# Nanobody design against an ArnR1-like winged helix-turn-helix domain

The starting design is a 126-residue nanobody with no well-defined modelled position on its target, an ArnR1-like winged helix-turn-helix domain-containing protein from a Thermoproteota archaeon. The structures are computed, and each effect on binding comes from a calculated assessment of the interface, not an experiment.

Target (possibly one domain of the protein): MRRKYRSQASIILDVLEAMNRDVRITEIMTKANLPYDRLKEILNHLLEKKLVEARKLGDSPLYSITLEGMKVRNELRKLRRLFDELGLTL

Starting nanobody: QVQLVESGGGLVQPGGSLRLSCAASGSLFFLFSYGWYRQAPGKQRELVAHINFADRTKYADSVKGRFTISRDNAKNTVYLQMNSLKPEDTAVYYCNENPNDEPLLGGGDDGGFLSWGQGTQVTVSS

In silico complex, binder last:
């Protein structure tokens, strides 16, 4: 199958891979190659699921991956490796 | 690959209701999109309803207002509530799991990476 754009799972993994501690949304946008509105939708969902947390410092929120988010990131890494081994792109 | 198991099909009179279930295995259920498709004898499989990871839904025009797709992340289960059933809804209903947030729109073989269930028969007749 030929795919023009990243899968939803691949996008979420890229967002979680951009996370460390207290990261600004603009840094996540750059690292995950996502426009603001798309990233905001994803972040809101990840916040709801408690995979990411945010705290406000100054004008904008800072994002951090949670322990549960790290577990999900590890599972997504495994999924990407499986697809790569099968000759597929996640 | 995730295993998907559909259930809840059966024989029902026109105007009746059924609730289909799709049980998924796997730790990533809440991150995937799910779709219900149906196939009547001699026809191509068609999309009925779709739900993405953010609970955004999409429906075929023929079922809008009558069918509702939903998901329960605690049970790793996707549902299709089918109300006001008509004889033309008679088909085998299939659940699929998709890493994309939009439904597969055809275009040939999916390369085997989408997970599909075995199907559940829905028959609407008097």

Numbering runs sequentially along each chain, not by an antibody scheme. Mutations are always in the nanobody, and target residues are labelled as such.

## CDR3, CDR2 and the target's first helix

Trial 1, P99V in CDR3, gives a better predicted binder and becomes the current lead. A definite pose appears, with Val99 against target Ser7 and Leu90 and its backbone hydrogen-bonded to those of target Gln8 and Ala9. Proline has no amide hydrogen to donate, so replacing it plausibly allows this pairing.

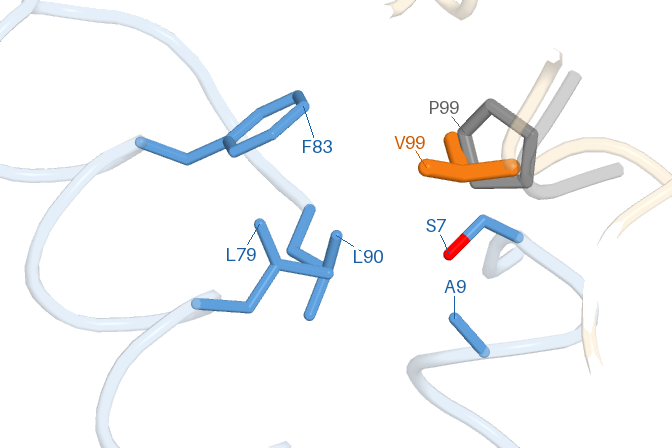
P99V near target Ser7, Ala9 and Leu90, with the old side chain gray, the new one orange and target residues blue. Here and below, any dashes link polar atoms that lie close in one sampled model; the description keeps to bonds found in a majority of the models.

Trial 2, F53G+D101N, is a far poorer predicted binder. In the lead, Phe53 of CDR2 rests on target Gln8 and His45, and Asp101 of CDR3 also touches that glutamine. The variant has no reliable pose. Losing the ring is the likelier cause, though neither mutation is tested alone.

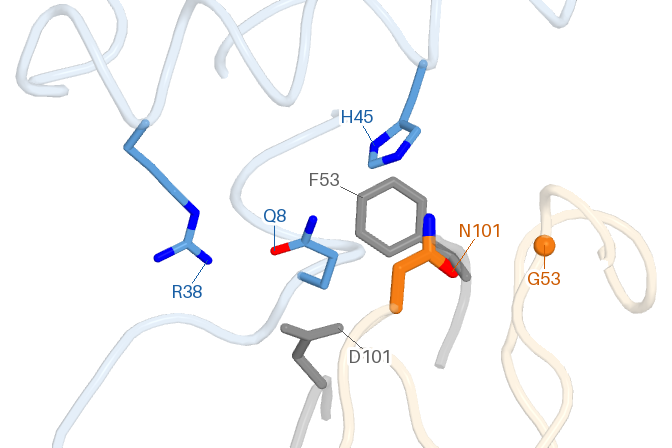
F53G+D101N with target Gln8, Arg38 and His45.

## CDR1 and the flanks of CDR3

With F30K in CDR1, trial 3 yields a better predicted binder and a new lead. Phe30 lies on target Lys49, Leu51 and Val72, whereas Lys30 keeps only Lys49. Leu31 trades target Leu76 for Leu51, and Phe53 reaches target Lys49. Removing the bulky ring may let these neighbours settle.

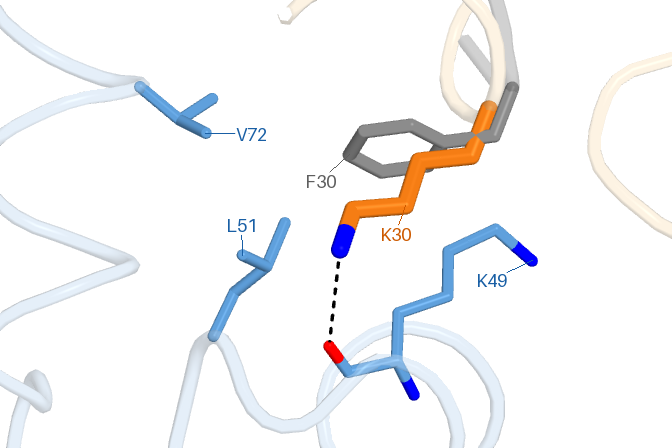
F30K beside target Lys49, Leu51 and Val72.

Trial 4 combines F32L+D101E+G106D+G111E and takes the lead as a far better predicted binder. Glu101, longer than aspartate, forms a salt bridge with target Arg38. Glu111 packs on target Leu88, where glycine only grazed target Arg3. Leu32 gives up phenylalanine's contact with target Leu79, and position 106 stays unengaged.

Target Gln8 also gains hydrogen bonds from Ser33 and the backbones of Leu31 and Phe53. These additions apparently outweigh the losses, which include Asn100's bond to target Arg3, but no single mutation can claim the credit.

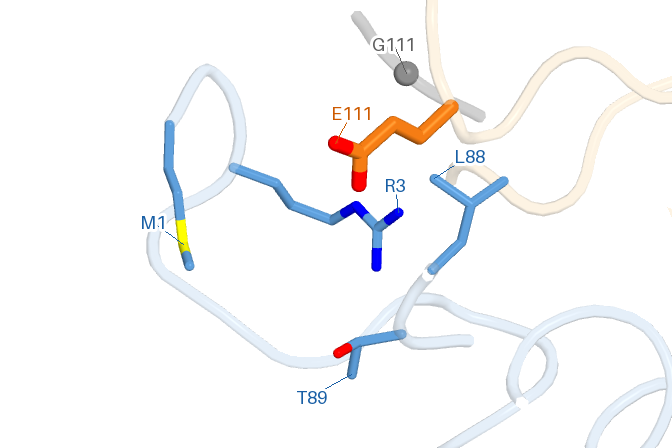
G111E among target Met1, Arg3, Leu88 and Thr89.

Trial 5, K30L+D110Y, is a comparable predicted binder, so the lead stays. Leu30 packs on target Lys49 as lysine does, though it misses target Leu51, and neither residue at 110 engages the target. Position 30 apparently does not need a positive charge.

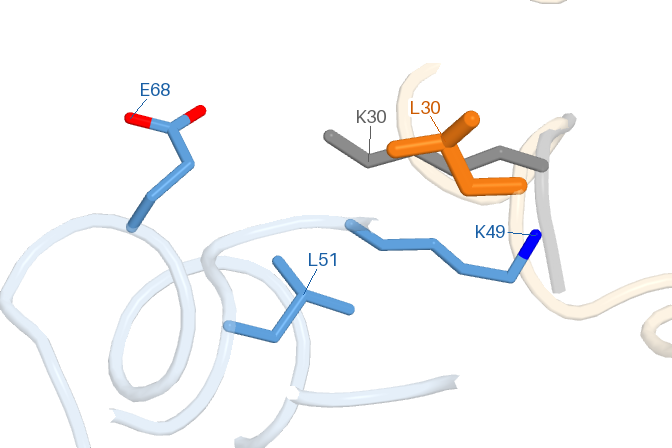
K30L near target Lys49, Leu51 and Glu68.

L31R+G108R makes trial 6 a much poorer predicted binder. Leu31 sits among target Ile12, Lys49, Leu51 and Val72, while Gly108 has no lasting contact. The variant loses its defined pose, probably because a long, charged arginine suits that largely hydrophobic site badly.

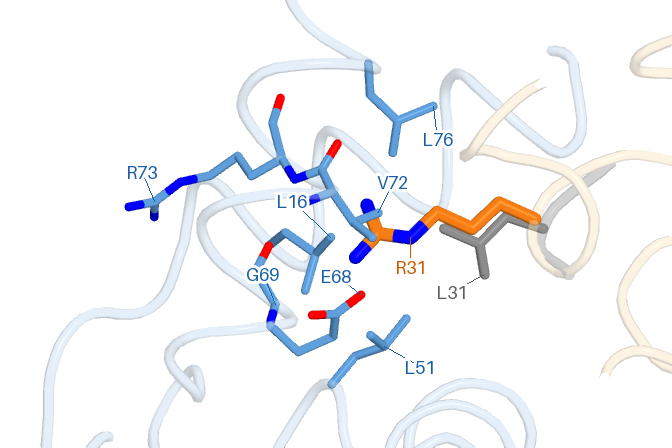
L31R laid onto the earlier design's pose, near target Leu51, Val72 and Leu76.

Trial 7, D106A, is neither a better nor a poorer predicted binder. Neither side chain holds a target contact, which suggests Asp106 contributed little in trial 4.

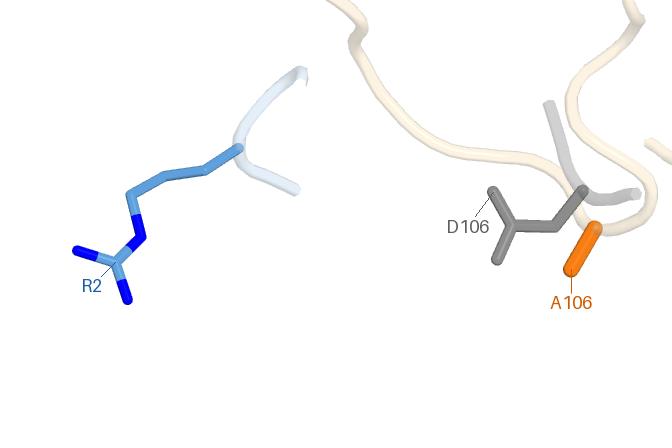
D106A with target Arg2.

## CDR2 and the charged contacts of CDR3

Trial 8 introduces F53Y+N100G+L104F+L114Y and produces a far poorer predicted binder, with no dependable pose. In the lead, Phe53 packs on target Gln8, Ile12 and His45, and Leu114 of CDR3 on target Leu79 and Phe83. Asn100 only brushes the target, and Leu104 is free. Either tyrosine could push a hydroxyl into a snug, nonpolar site, but their effects cannot be separated.

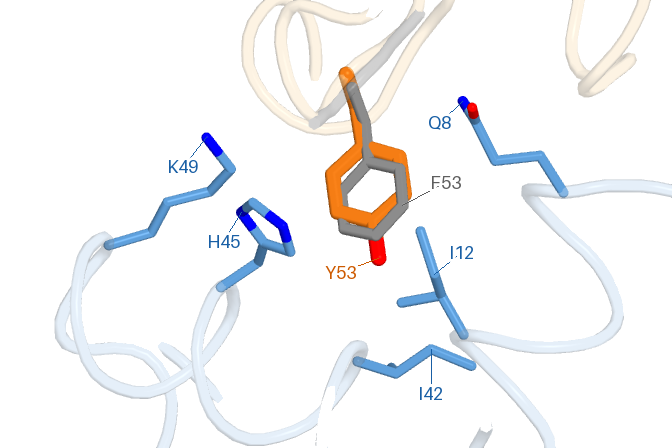
F53Y laid onto the earlier design's pose, with target Gln8, Ile12, His45 and Lys49.

In trial 9, K58E+E111G gives a poorer predicted binder. Position 58 in CDR2 is unengaged before and after. Gly111 loses the packing on target Leu88 and merely skims target Arg3 and Phe83, while Phe53 loses its backbone bond to target Gln8. This points to a useful role for Glu111, although the charge reversal at 58 could also matter.

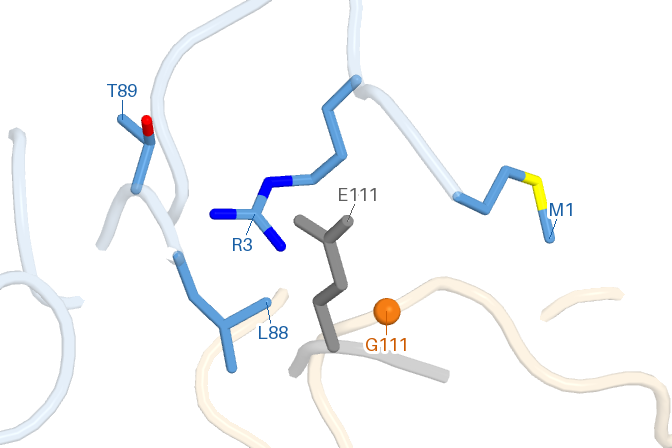
E111G near target Met1, Arg3, Leu88 and Thr89.

A much poorer predicted binder comes from trial 10, K30S+E101R. Ser30 keeps target Lys49 but loses Leu51. Arg101 cannot pair with target Arg38 and instead touches target Ser7 and bonds to the backbones of target Tyr5 and Thr89. Despite new contacts from Asn100 and Pro103, both Ser33 and Phe53 lose their hydrogen bonds to target Gln8. The reversed charge may be shifting the whole interface.

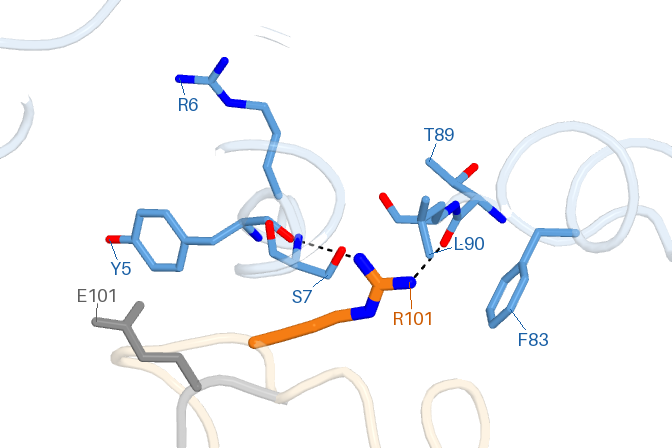
E101R near target Tyr5, Ser7 and Thr89, with the old binder laid onto the new pose.

Trial 11, G108N, leaves an equivalent predicted binder and is not kept. Position 108 stays clear of the target, though Glu111 picks up target Arg2. This tolerance fits position 31 being the problem in trial 6, without proving it.

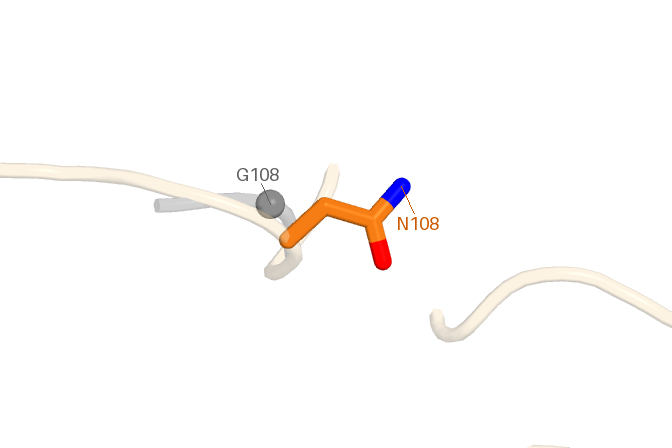
G108N, with no target residue close enough to draw.

## CDR1 against the target's helices

L28P, in trial 12, makes a far poorer predicted binder. Leu28 of CDR1 packs on target Glu75 and Leu76, and with proline no convincing pose remains. Proline both shortens the hydrophobic reach and constrains the backbone, and either could be responsible.

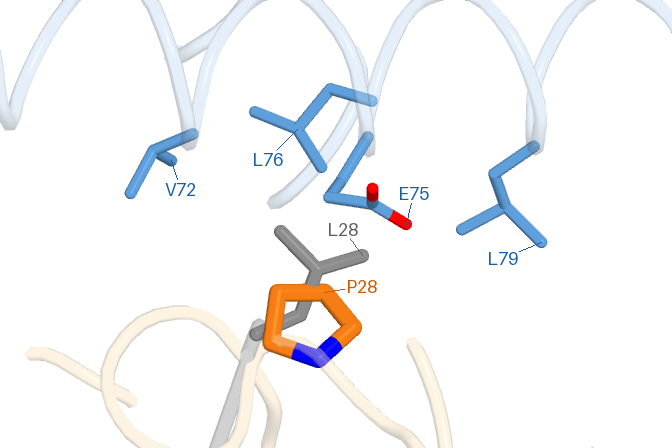
L28P beside target Val72, Glu75, Leu76 and Leu79.

Trial 13, L31V+L104P, is a better predicted binder and becomes the current lead. Val31 retains the backbone bond to target Gln8 and the packing on target Ile12 and Val72, while exchanging target Lys49 and Leu51 for Leu76. Phe53 adds packing on target Leu46 and Lys49, and the Lys30 backbone bonds to that lysine. The smaller valine may permit closer seating. Position 104 remains out of contact, but proline could help by stiffening CDR3.

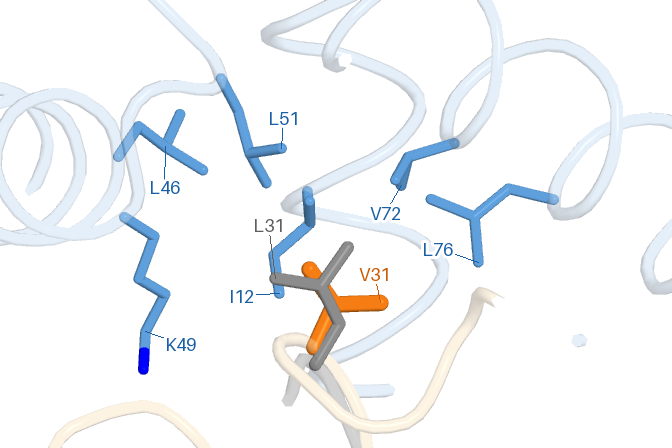
L31V among target Ile12, Leu46, Lys49, Leu51, Val72 and Leu76.

## Contacts across the three loops

Trial 14, K30D+F53S+E101W+E111Y, proves a much poorer predicted binder and has no settled pose. Serine removes the ring that lies across target Ile12, Ile42, His45 and Leu46. The new aromatics remove salt bridges from Glu101 to target Arg38 and from Glu111 to target Arg3, and aspartate replaces Lys30 beside target Lys49. Too much changes to assign blame.

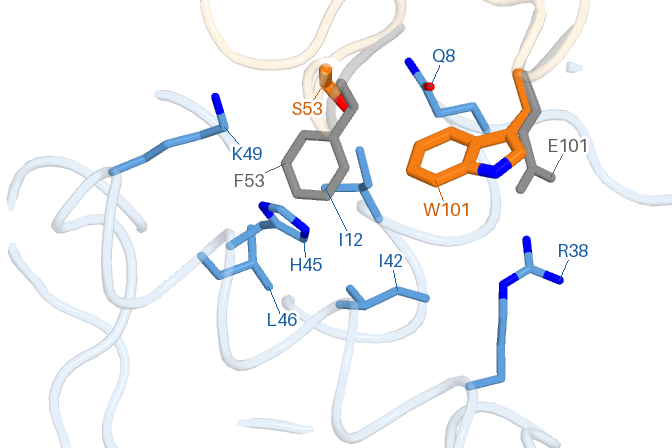
F53S+E101W laid onto the earlier design's pose, near target Gln8, Ile12, Arg38 and His45.

With L28V+K30I+L32F+E111D, trial 15 gives a far poorer predicted binder. Val28 swaps target Leu76 for Val72, Ile30 lacks the backbone bond to target Lys49, and Phe32 returns to target Leu79. Asp111 loses the salt bridge and hydrogen bond to target Arg3 and only grazes target Phe83 and Leu88, which suggests that length matters as well as charge. Phe53 also slips off target Ile42, so the cost may be shared.

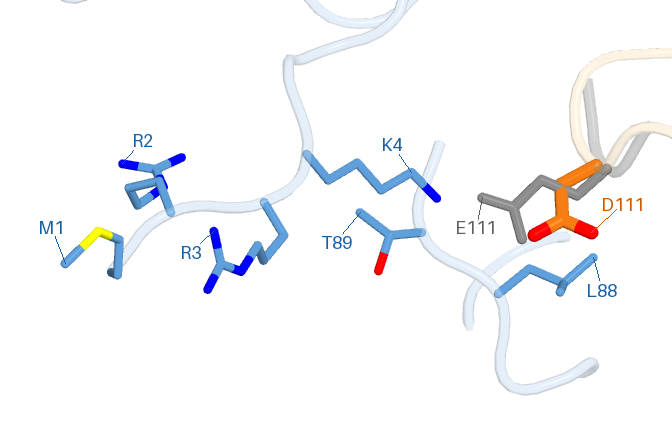
E111D near target Arg2, Arg3, Leu88 and Thr89.

Trial 16, E101M, is about as good a predicted binder as the lead, which stays. Methionine gives up the salt bridge to target Arg38 and packs on target Gln8, while Phe53 loses target Leu46 and Lys49. The bridge therefore looks replaceable by packing from a long, neutral side chain.

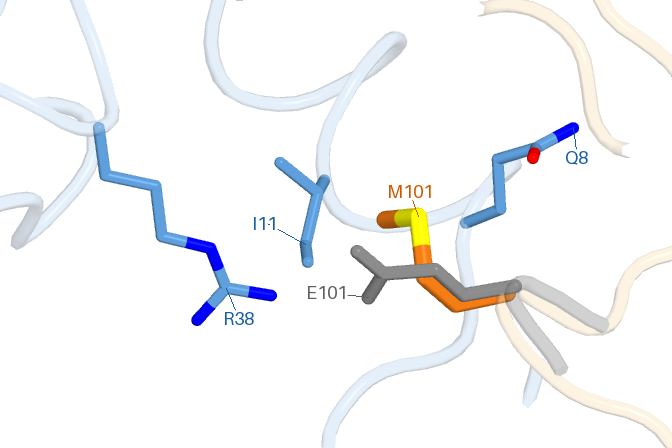
E101M with target Gln8, Ile11 and Arg38.

R56Y in CDR2 makes trial 17 a similar predicted binder, and it is not adopted. Arg56 pairs with target Glu41, whereas tyrosine finds no steady partner. Leu28 gains target Val72, and Lys30 bonds to the backbone of target Lys49. Either these compensate or the salt bridge is worth little.

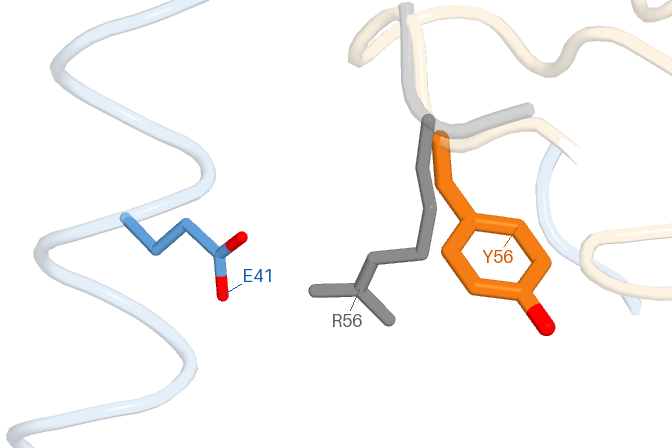
R56Y beside target Glu41.

## The whole interface

The best design is the lead from trial 13, carrying F30K+L31V+F32L+P99V+D101E+L104P+G106D+G111E. It has a confidently modelled interface and is a far better predicted binder than the start.

Final nanobody: QVQLVESGGGLVQPGGSLRLSCAASGSLFKVLSYGWYRQAPGKQRELVAHINFADRTKYADSVKGRFTISRDNAKNTVYLQMNSLKPEDTAVYYCNENVNEEPPLDGGDDEGFLSWGQGTQVTVSS

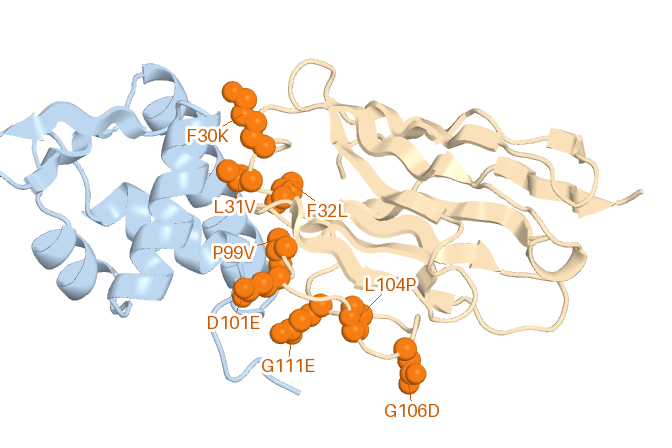
The final complex, with the target pale blue, the nanobody pale orange and side chains that differ from the start as orange spheres.

The predictions favor hydrophobic packing around hydrogen bonds to target Gln8, made by Val31, Ser33, Phe53 and Val99. They favor a compact nonpolar residue at 31 against target Ile12, Val72 and Leu76, and valine over proline at 99. Phe53 belongs against target Ile12, Ile42, His45 and Leu46, although it was only ever replaced alongside other mutations. Leu28 covers target Glu75 and Leu76, and Leu114 covers target Leu79 and Phe83.

At the edges, the models prefer glutamate at 111, long enough to reach target Arg3 and Leu88. Position 30 accepts lysine or leucine, 101 accepts glutamate or methionine, and 56, 106, 108 and 110 tolerate some change.

The clearest thing to avoid is proline at 28. Combined mutations also argue, less firmly, against arginine at 31 or 101, shortening Glu111, returning phenylalanine to 32, and replacing Phe53 or Leu114.